# Nanobody mutations against a CobQ/CobB/MinD/ParA domain protein

The starting design is a 113-residue nanobody that sits against a helix and neighboring loops of its target, a CobQ/CobB/MinD/ParA nucleotide binding domain-containing protein from unclassified Betaproteobacteria. All structures here are predictions, and each reported effect comes from a computed assessment of the interface rather than a measurement.

Target sequence: MIVTLYSTKGGCGKTTLALCLAAYWSRRRSTVLVDADPQASLELCDKQVLPVPIVRDTSEDIGKTVARLAKDYERVVVDTAGFKRKKNLDALTQADFVLIPCKPSPFDVREAVAAVGLVREIAESKERRRRPIHHGIVLTMAQRTAITAQIRQDLIATEMPILSAQIGQRVAFVETPLAGLPEEDSVAFLEVRLLAKEIRRRANG

Starting nanobody: QVQLQESGGGLVQPGGSLRLSCAASGTTRPLAVLGWYRQAPGKERELVASIFLDGLTDYAESVEGRFTISRDNVKNTLYLQMNSLKPEDTAMYYCRDVETKSWGQGTQVTVSS

A model of the two together, with the target as the first chain:
Amino acid sequence: MIVTLYSTKGGCGKTTLALCLAAYWSRRRSTVLVDADPQASLELCDKQVLPVPIVRDTSEDIGKTVARLAKDYERVVVDTAGFKRKKNLDALTQADFVLIPCKPSPFDVREAVAAVGLVREIAESKERRRRPIHHGIVLTMAQRTAITAQIRQDLIATEMPILSAQIGQRVAFVETPLAGLPEEDSVAFLEVRLLAKEIRRRANG
Amino acid sequence: QVQLQESGGGLVQPGGSLRLSCAASGTTRPLAVLGWYRQAPGKERELVASIFLDGLTDYAESVEGRFTISRDNVKNTLYLQMNSLKPEDTAMYYCRDVETKSWGQGTQVTVSS
């Protein structure tokens, strides 16, 4: 199963979430993380606390790399670069599920809706007509506020693929590159577990 | 400090049902995430089910379809309905406020013929 994280905007927690999902799945599944970000922020991760194979590929051949890794790994997590780039299209074309992180703000919502539009456009291409690209928006850095609840309702009302899982604003996520996956008995871990299970269910349906 | 008290454990035959309750006290705020955990003899404590304040639930694979977690925010009480009980469900069951990392004292569930 190929899960690609995509956003048109930085600062939404995409890279940290890619790390958490890869680390979570690697506990019971062969898992690899593909770093497609030119800024190489994943190079700073402590391999002892995050023992997930990381393959860096910022090339135009990333679609071939992801397809090859999917033959050897049960889970392939792809952390794309920000912005609309050609190599992001190749990573999206290979995905079984596209995860779109979105902070609960009107500007970030607009960018997430645009990302959904791009994924749906790729799903209509010749390369993908026979294999659906499932996708969903996950609210990140979410707090339990009236604004967050309203944004969720607006996305539901406009038939956007908003996930039931959400990721809170938590220190454990900021610490992940050096401290590893959040403690199994923490709220942060339970949020990651719920998200991972929802992605799996939606990728199958 | 949140205080948690479990009840409803006991001895039951395989295929039977039990309903666990957990009363929460010592807090003036809604508890964001509540969970049921269990520990069988010689094993580590494991998550059984969790429920968020907004009603989002999660289950261990071993209990999915048989157990139902619920909460009553007015009574500040957490429930676990356990159906189709199996001998491997035998454990001490603990209620937890996940955010404060507070534990109850536990209630024993024993499934045997």
């Amino acid at each position: 199963m190929i899960v690609t994280l995509y956003s048109t905007k930085g600062g939404c927690g995409k890279t940290t979430l890619a790390l958490c999902l890869a680390a979570y799945w690697s506990r019971r599944r062969s898992t690899v993380l593909v770093d497609a970000d030119p800024q190489a922020s994943l190079e700073l991760c402590d391999k002892q606390v995050l023992p997930v194979p990381i393959v860096r590929d910022t090339s135009e051949d990333i679609g071939k790399t992801v397809a090859r890794l999917a033959k050897d790994y049960e889970r392939v997590v792809v952390d794309t670069a920000g912005f609309k780039r050609k190599k992001n299209l190749d990573a999206l074309t290979q995905a079984d599920f596209v995860l779109i992180p979105c902070k609960p703000s009107p500007f970030d919502v607009r960018e997430a809706v645009a990302a959904v539009g791009l994924v749906r456009e790729i799903a209509e291409s010749k390369e993908r007509r026979r294999r659906p690209i499932h996708h969903g928006i996950v609210l990140t850095m979410a707090q339990r506020t009236a604004i967050t609840a309203q944004i969720r309702q607006d996305l539901i009302a406009t038939e956007m693929p908003i996930l039931s899982a959400q990721i809170g604003q938590r220190v454990a996520f900021v610490e992940t590159p050096l401290a590893g996956l959040p403690e199994e008995d923490s709220v942060a871990f339970l949020e990651v577990r719920l998200l991972a299970k929802e992605i799996r269910r939606r990728a199958n349906g | 400090q949140v205080q948690l008290q479990e009840s409803g454990g006991g001895l039951v035959q395989p295929g039977g049902s039990l309903r666990l309750s957990c009363a929460a006290s010592g807090t003036t705020r809604p508890l964001a995430v509540l969970g049921w955990y269990r520990q069988a003899p010689g094993k580590e404590r494991e998550l059984v089910a969790s429920i968020f304040l907004d009603g989002l639930t999660d289950y261990a694979e071993s209990v999915e379809g048989r157990f139902t977690i619920s909460r009553d925010n007015v009574k500040n009480t957490l429930y676990l309905q356990m159906n189709s009980l199996k001998p491997e469900d035998t454990a001490m069951y603990y209620c937890r406020d996940v955010e404060t990392k507070s534990w109850g004292q536990g209630t024993q569930v024993t499934v045997s013929s």

Numbering runs sequentially along each chain and follows no antibody scheme. The target's helix presents hydrophobic V187, L190 and L194 alongside charged E191, R193 and K197. From the nanobody's CDR1, V33 rests on target V187. In CDR2, F52 lies against target E191 and L194, L56 meets target S164 and L194, and D54 pairs with target R144 in a nearby loop. The nanobody's D58 and the backbone of its Y59 both engage target R193 and K197. In CDR3, R96 pairs with target D185, and V98 covers target S186, V187 and L190.

Each trial makes one mutation in the incumbent, the best design so far, and is compared with it.

1. A32Y puts an aromatic side chain into CDR1, and predicted affinity is higher. The alanine only grazes target R144, whereas the tyrosine lies against both R144 and V187. The nanobody's E99 also gains a salt bridge to R144. A flat ring suits the long side chain of an arginine, so the gain plausibly comes from the added packing together with the new charge pair. A32Y is carried forward.

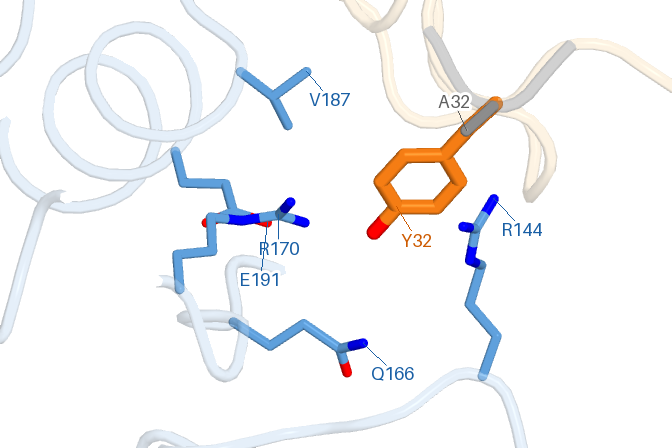
A32Y near target R144, Q166, R170, V187 and E191, with the old side chain in gray, the new one in orange and target residues in blue. Throughout, dashed lines are the polar contacts of just the one model drawn; the discussion ignores those that don't recur across predictions.

2. E99L exchanges an acid in CDR3 for a hydrophobic residue, and it scores far below the incumbent. The glutamate forms a salt bridge with target R144, which leucine cannot do. The mutant has no reliable modelled placement on the target, so its contacts cannot be read, but losing the charge pair is a reasonable explanation. E99 stays.

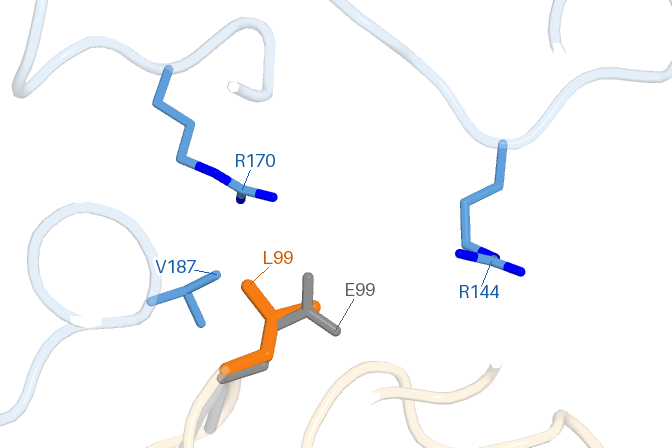
E99L, shown with target R144, R170 and V187.

3. Y32G removes the side chain at this CDR1 position and is disfavored by the calculation. Where tyrosine covers target R144 and V187, glycine makes no lasting contact, and the salt bridge from the nanobody's E99 to R144 disappears too. This roughly reverses the first trial and suggests that the ring helps organize the interface around the arginine. The tyrosine is kept.

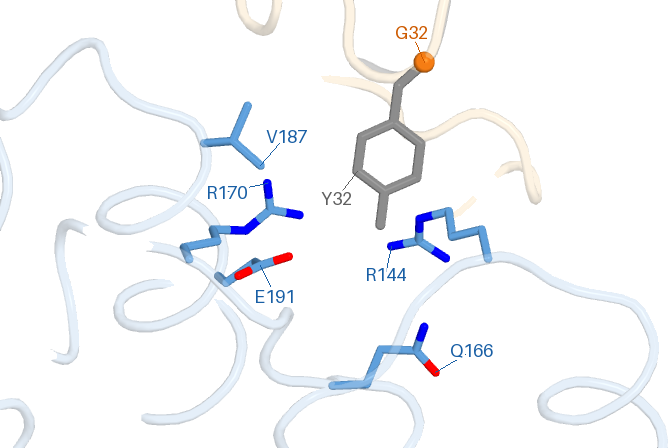
Y32G among target residues R144, Q166, R170, V187 and E191.

4. With F52W, which enlarges an aromatic residue in CDR2, the design scores above the incumbent. The phenylalanine at this stage touches L190, E191 and L194 on the target's helix, and tryptophan keeps these while extending to V187. Elsewhere on the nanobody, framework L47 comes to rest against target R193, and V33 gives up its packing on V187. The broader ring probably covers the helix's hydrophobic face more completely. F52W joins A32Y in the incumbent.

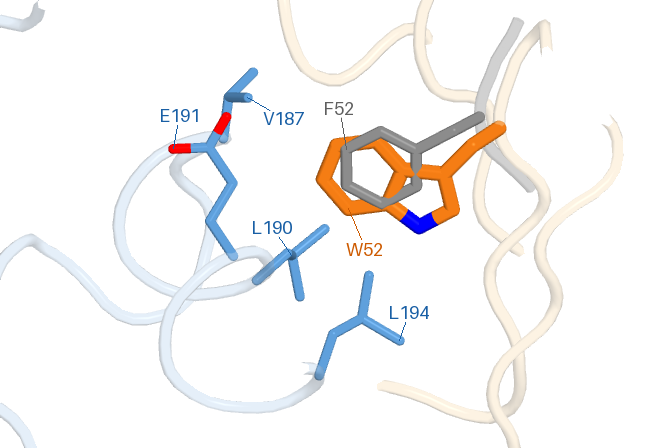
F52W beside target V187, L190, E191 and L194.

5. Y32R brings a positive charge into CDR1, and predicted affinity is lower. The tyrosine's packing on target R144 and V187 gives way to an arginine standing close to the like charge of R144. The nanobody's E99 again loses its salt bridge to that residue. Repulsion probably adds to the cost of giving up the ring, and the mutation is dropped.

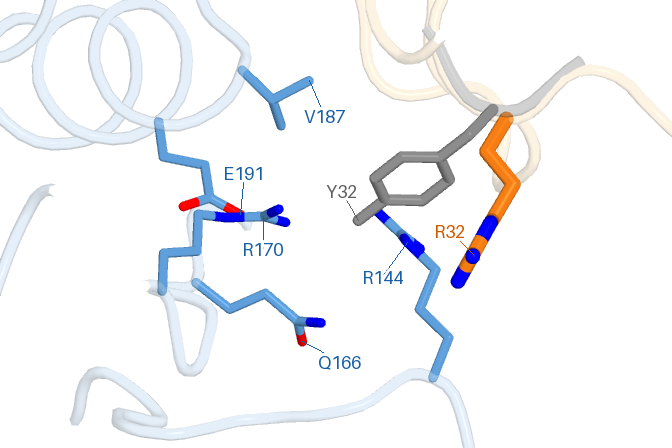
Y32R, drawn with target R144, Q166, R170, V187 and E191.

6. Y59L, an aromatic-to-aliphatic change in CDR2, leaves predicted affinity about the same. Both residues hydrogen bond to target R193 and K197 through their backbone. Leucine offers the same main-chain atoms as tyrosine, which would explain why the swap matters so little. With nothing gained, the incumbent keeps Y59.

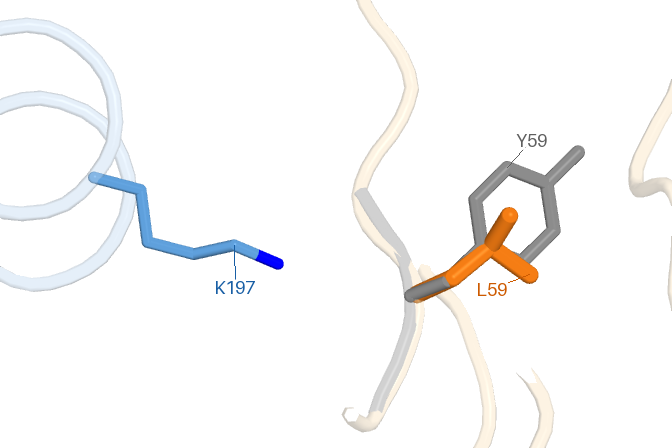
Y59L and target K197.

7. D58Q replaces a CDR2 acid with a longer, neutral amide, and the calculation strongly disfavors it. The aspartate forms salt bridges with target R193 and K197 and lies against those residues and L194. Glutamine still touches R193 and L194, and it hydrogen bonds to R193 and the backbone of L190, but both salt bridges are gone.

   The contacts around target R144 shift as well: the nanobody's Y32 hydrogen bonds to its backbone and D54 packs and pairs with it, while E99 lets go. These new contacts do not make up the loss. The likely lesson is that two neighboring positive charges call for a negative partner, and neutral hydrogen bonds are a poor substitute. D58 is retained.

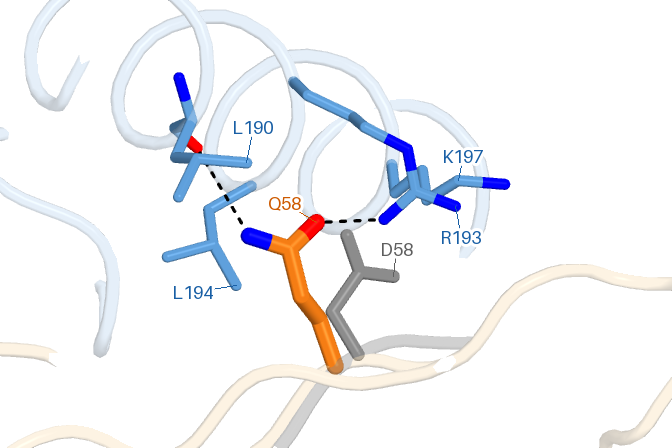
D58Q with target L190, R193, L194 and K197.

8. Y32V tries a small, branched hydrophobic residue in CDR1 and scores below the incumbent. Valine still touches target R144 but lacks the tyrosine's contact with V187, which the nanobody's V33 picks up. No loss of the E99 salt bridge appears this time, so the ring seems to contribute something beyond supporting that pair. Position 32 remains tyrosine.

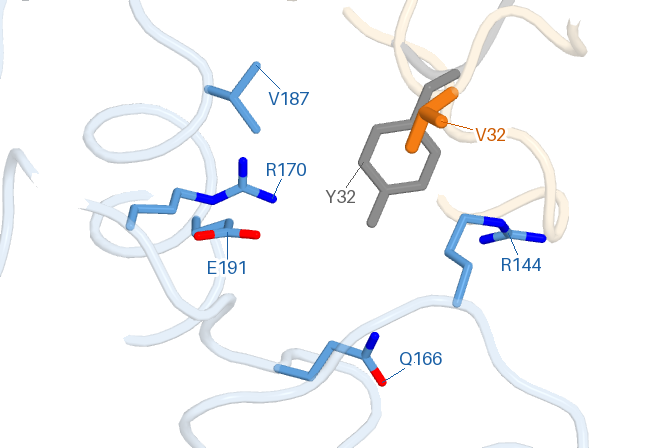
Y32V in the neighborhood of target R144, Q166, R170, V187 and E191.

9. K101R swaps one basic residue for another in CDR3 and is favored by the calculation. Neither the lysine nor the arginine holds a persistent contact with the target, so the contacts do not explain the gain. An effect on the conformation of the loop is possible, but that is conjecture. K101R is carried forward with A32Y and F52W.

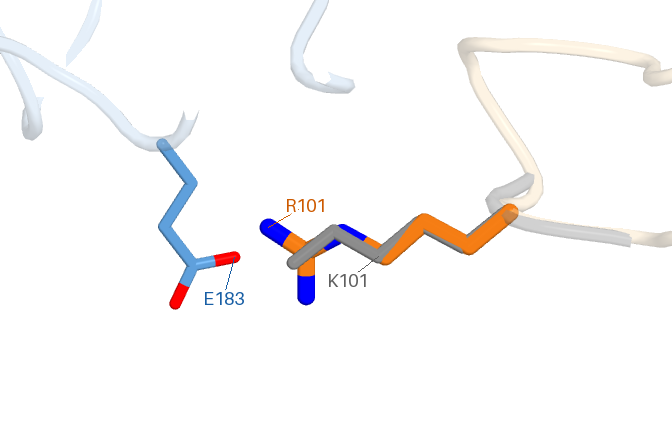
K101R, shown with target E183.

10. For E99V, which puts a short hydrophobic side chain in CDR3, predicted affinity is much lower. Valine cannot reproduce the glutamate's salt bridge to target R144, and, as with leucine, the prediction fails to settle on a trustworthy complex. Two nonpolar residues of different shape giving the same result points to the missing carboxylate as the cause. The incumbent is unchanged.

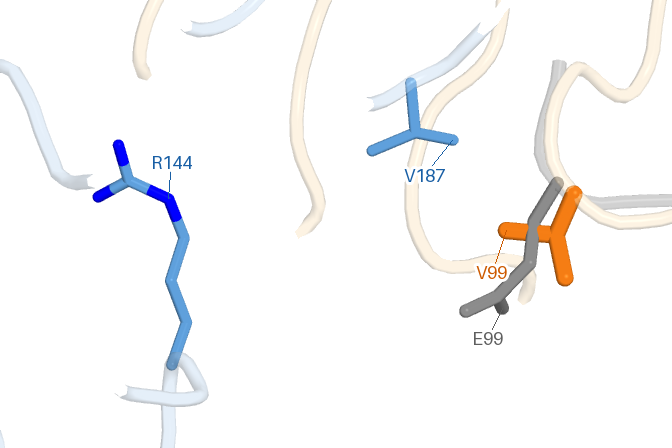
E99V near target R144 and V187.

11. Y32N places a small polar amide in CDR1, and the calculation disfavors it. In the current incumbent, the tyrosine's packing is confined to target R144. Asparagine also rests on R144 and adds a hydrogen bond to it. The nanobody's V33 and E99 both gain contact with target V187, but E99 loses its salt bridge to R144. The hydrogen bond appears to be worth less than the ring and the charge pair it replaces, so Y32 stays.

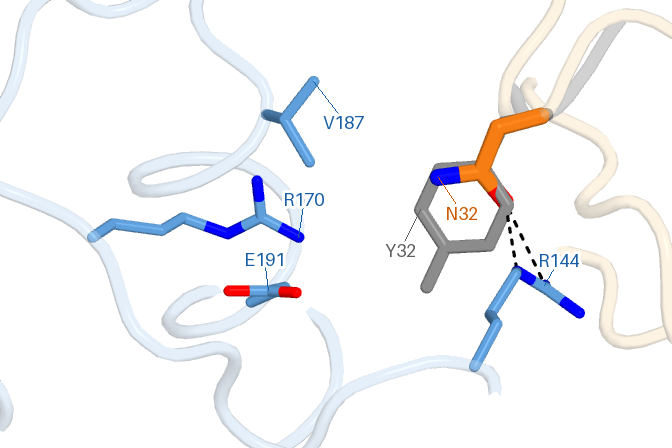
Y32N alongside target R144, R170, V187 and E191.

12. Y32L offers a bulky aliphatic side chain at the same position and scores below the incumbent. Leucine lies against target R144 just as tyrosine does, and the nanobody's V33 gains packing on target V187, so no lost contact accounts for the drop. Alanine, glycine, arginine, valine, asparagine and leucine have each fared worse than tyrosine here. The inference is that a broad, flat ring fits against R144 better than they do, although the role of its hydroxyl remains untested. The leucine is not kept.

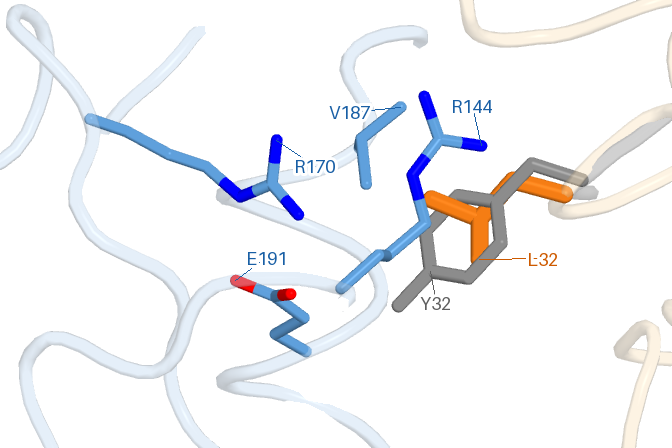
Y32L, drawn with target R144, R170, V187 and E191.

13. V33T changes a methyl group to a hydroxyl in CDR1, and predicted affinity is far lower. Valine and threonine alike only brush target V187 and L190. Farther away, the nanobody's E99 gains a salt bridge to target R170 and contact with V187, while L47 comes off target R193. A hydroxyl may be poorly accommodated beside this hydrophobic patch, or it may disturb neighboring side chains, but such light contacts do not explain the size of the loss. V33 is retained.

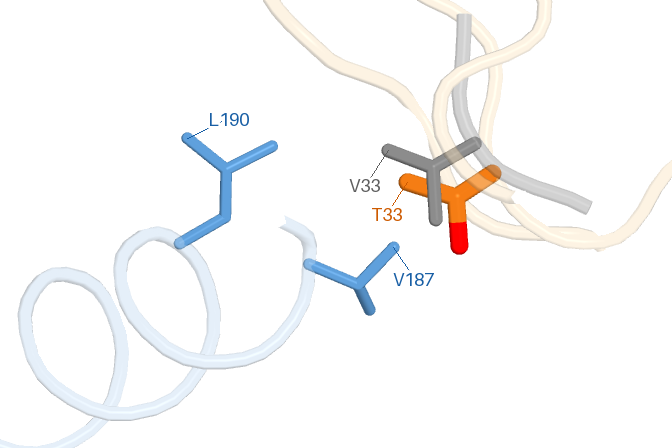
V33T beside target V187 and L190.

14. R96T shortens and neutralizes a CDR3 side chain, and it scores about level with the incumbent. The arginine packs against target D185, forms a salt bridge with it and hydrogen bonds to its backbone, while threonine has no stable contact with the target. In the mutant, the nanobody's W103 meets D185 and L47 reaches target L190, though L56 leaves target L194. The new packing may compensate, or the charge pair may contribute little once the cost of shedding water is paid. Either way, a well-connected residue can be replaceable. The incumbent keeps R96.

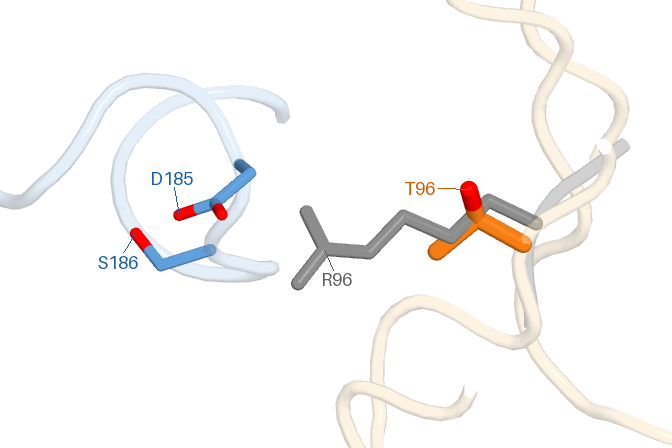
R96T with target D185 and S186.

15. V98K introduces a long, charged side chain into CDR3 and is strongly disfavored by the calculation. The valine nestles against target S186, V187 and L190, a largely nonpolar spot. With lysine, no dependable binding arrangement emerges, so there are no new contacts to inspect. Both the extra length and the cost of burying a charge could be responsible, and this mutation cannot separate them. V98 stays.

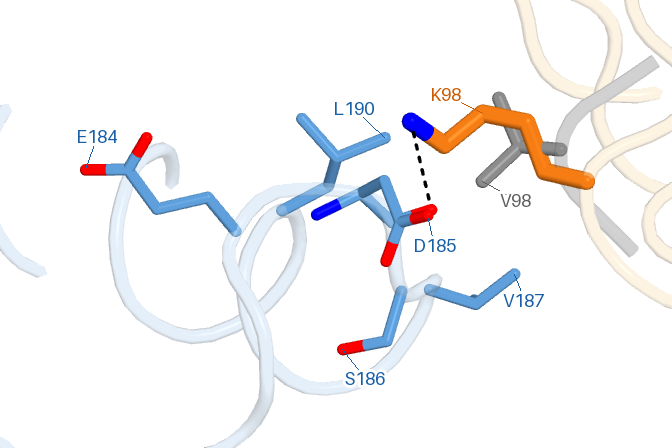
V98K among target E184, D185, S186, V187 and L190.

The best design overall carries A32Y, F52W and K101R. It scores far above the starting nanobody, and its interface is predicted with confidence.

Final nanobody: QVQLQESGGGLVQPGGSLRLSCAASGTTRPLYVLGWYRQAPGKERELVASIWLDGLTDYAESVEGRFTISRDNVKNTLYLQMNSLKPEDTAMYYCRDVETRSWGQGTQVTVSS

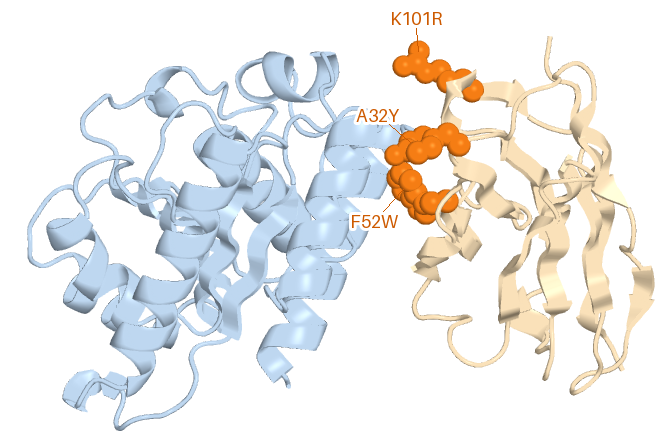
The whole final complex, with the target in pale blue, the nanobody in pale orange and the side chains that differ from the start as orange spheres.

The predictions favor a binder that covers the target's hydrophobic helix face and supplies acids to the basic residues on either side. On the face formed by target V187, L190 and L194, they favor a large aromatic at nanobody position 52, with tryptophan ahead of phenylalanine, and compact nonpolar valines at 98 and 33. Target R193 and K197 are best met by the nanobody's D58, supported by backbone hydrogen bonds from position 59. Target R144 is best served by a tyrosine at nanobody position 32 and a glutamate at 99.

There is more latitude at nanobody positions 59 and 96, where leucine and threonine respectively make little computed difference. Arginine is preferred to lysine at 101, without a clear structural reason. The changes to avoid, on these predictions, are removing the negative charge at 58 or 99, putting lysine at 98 or threonine at 33, and trading the ring at 32 for a small, aliphatic or positively charged side chain.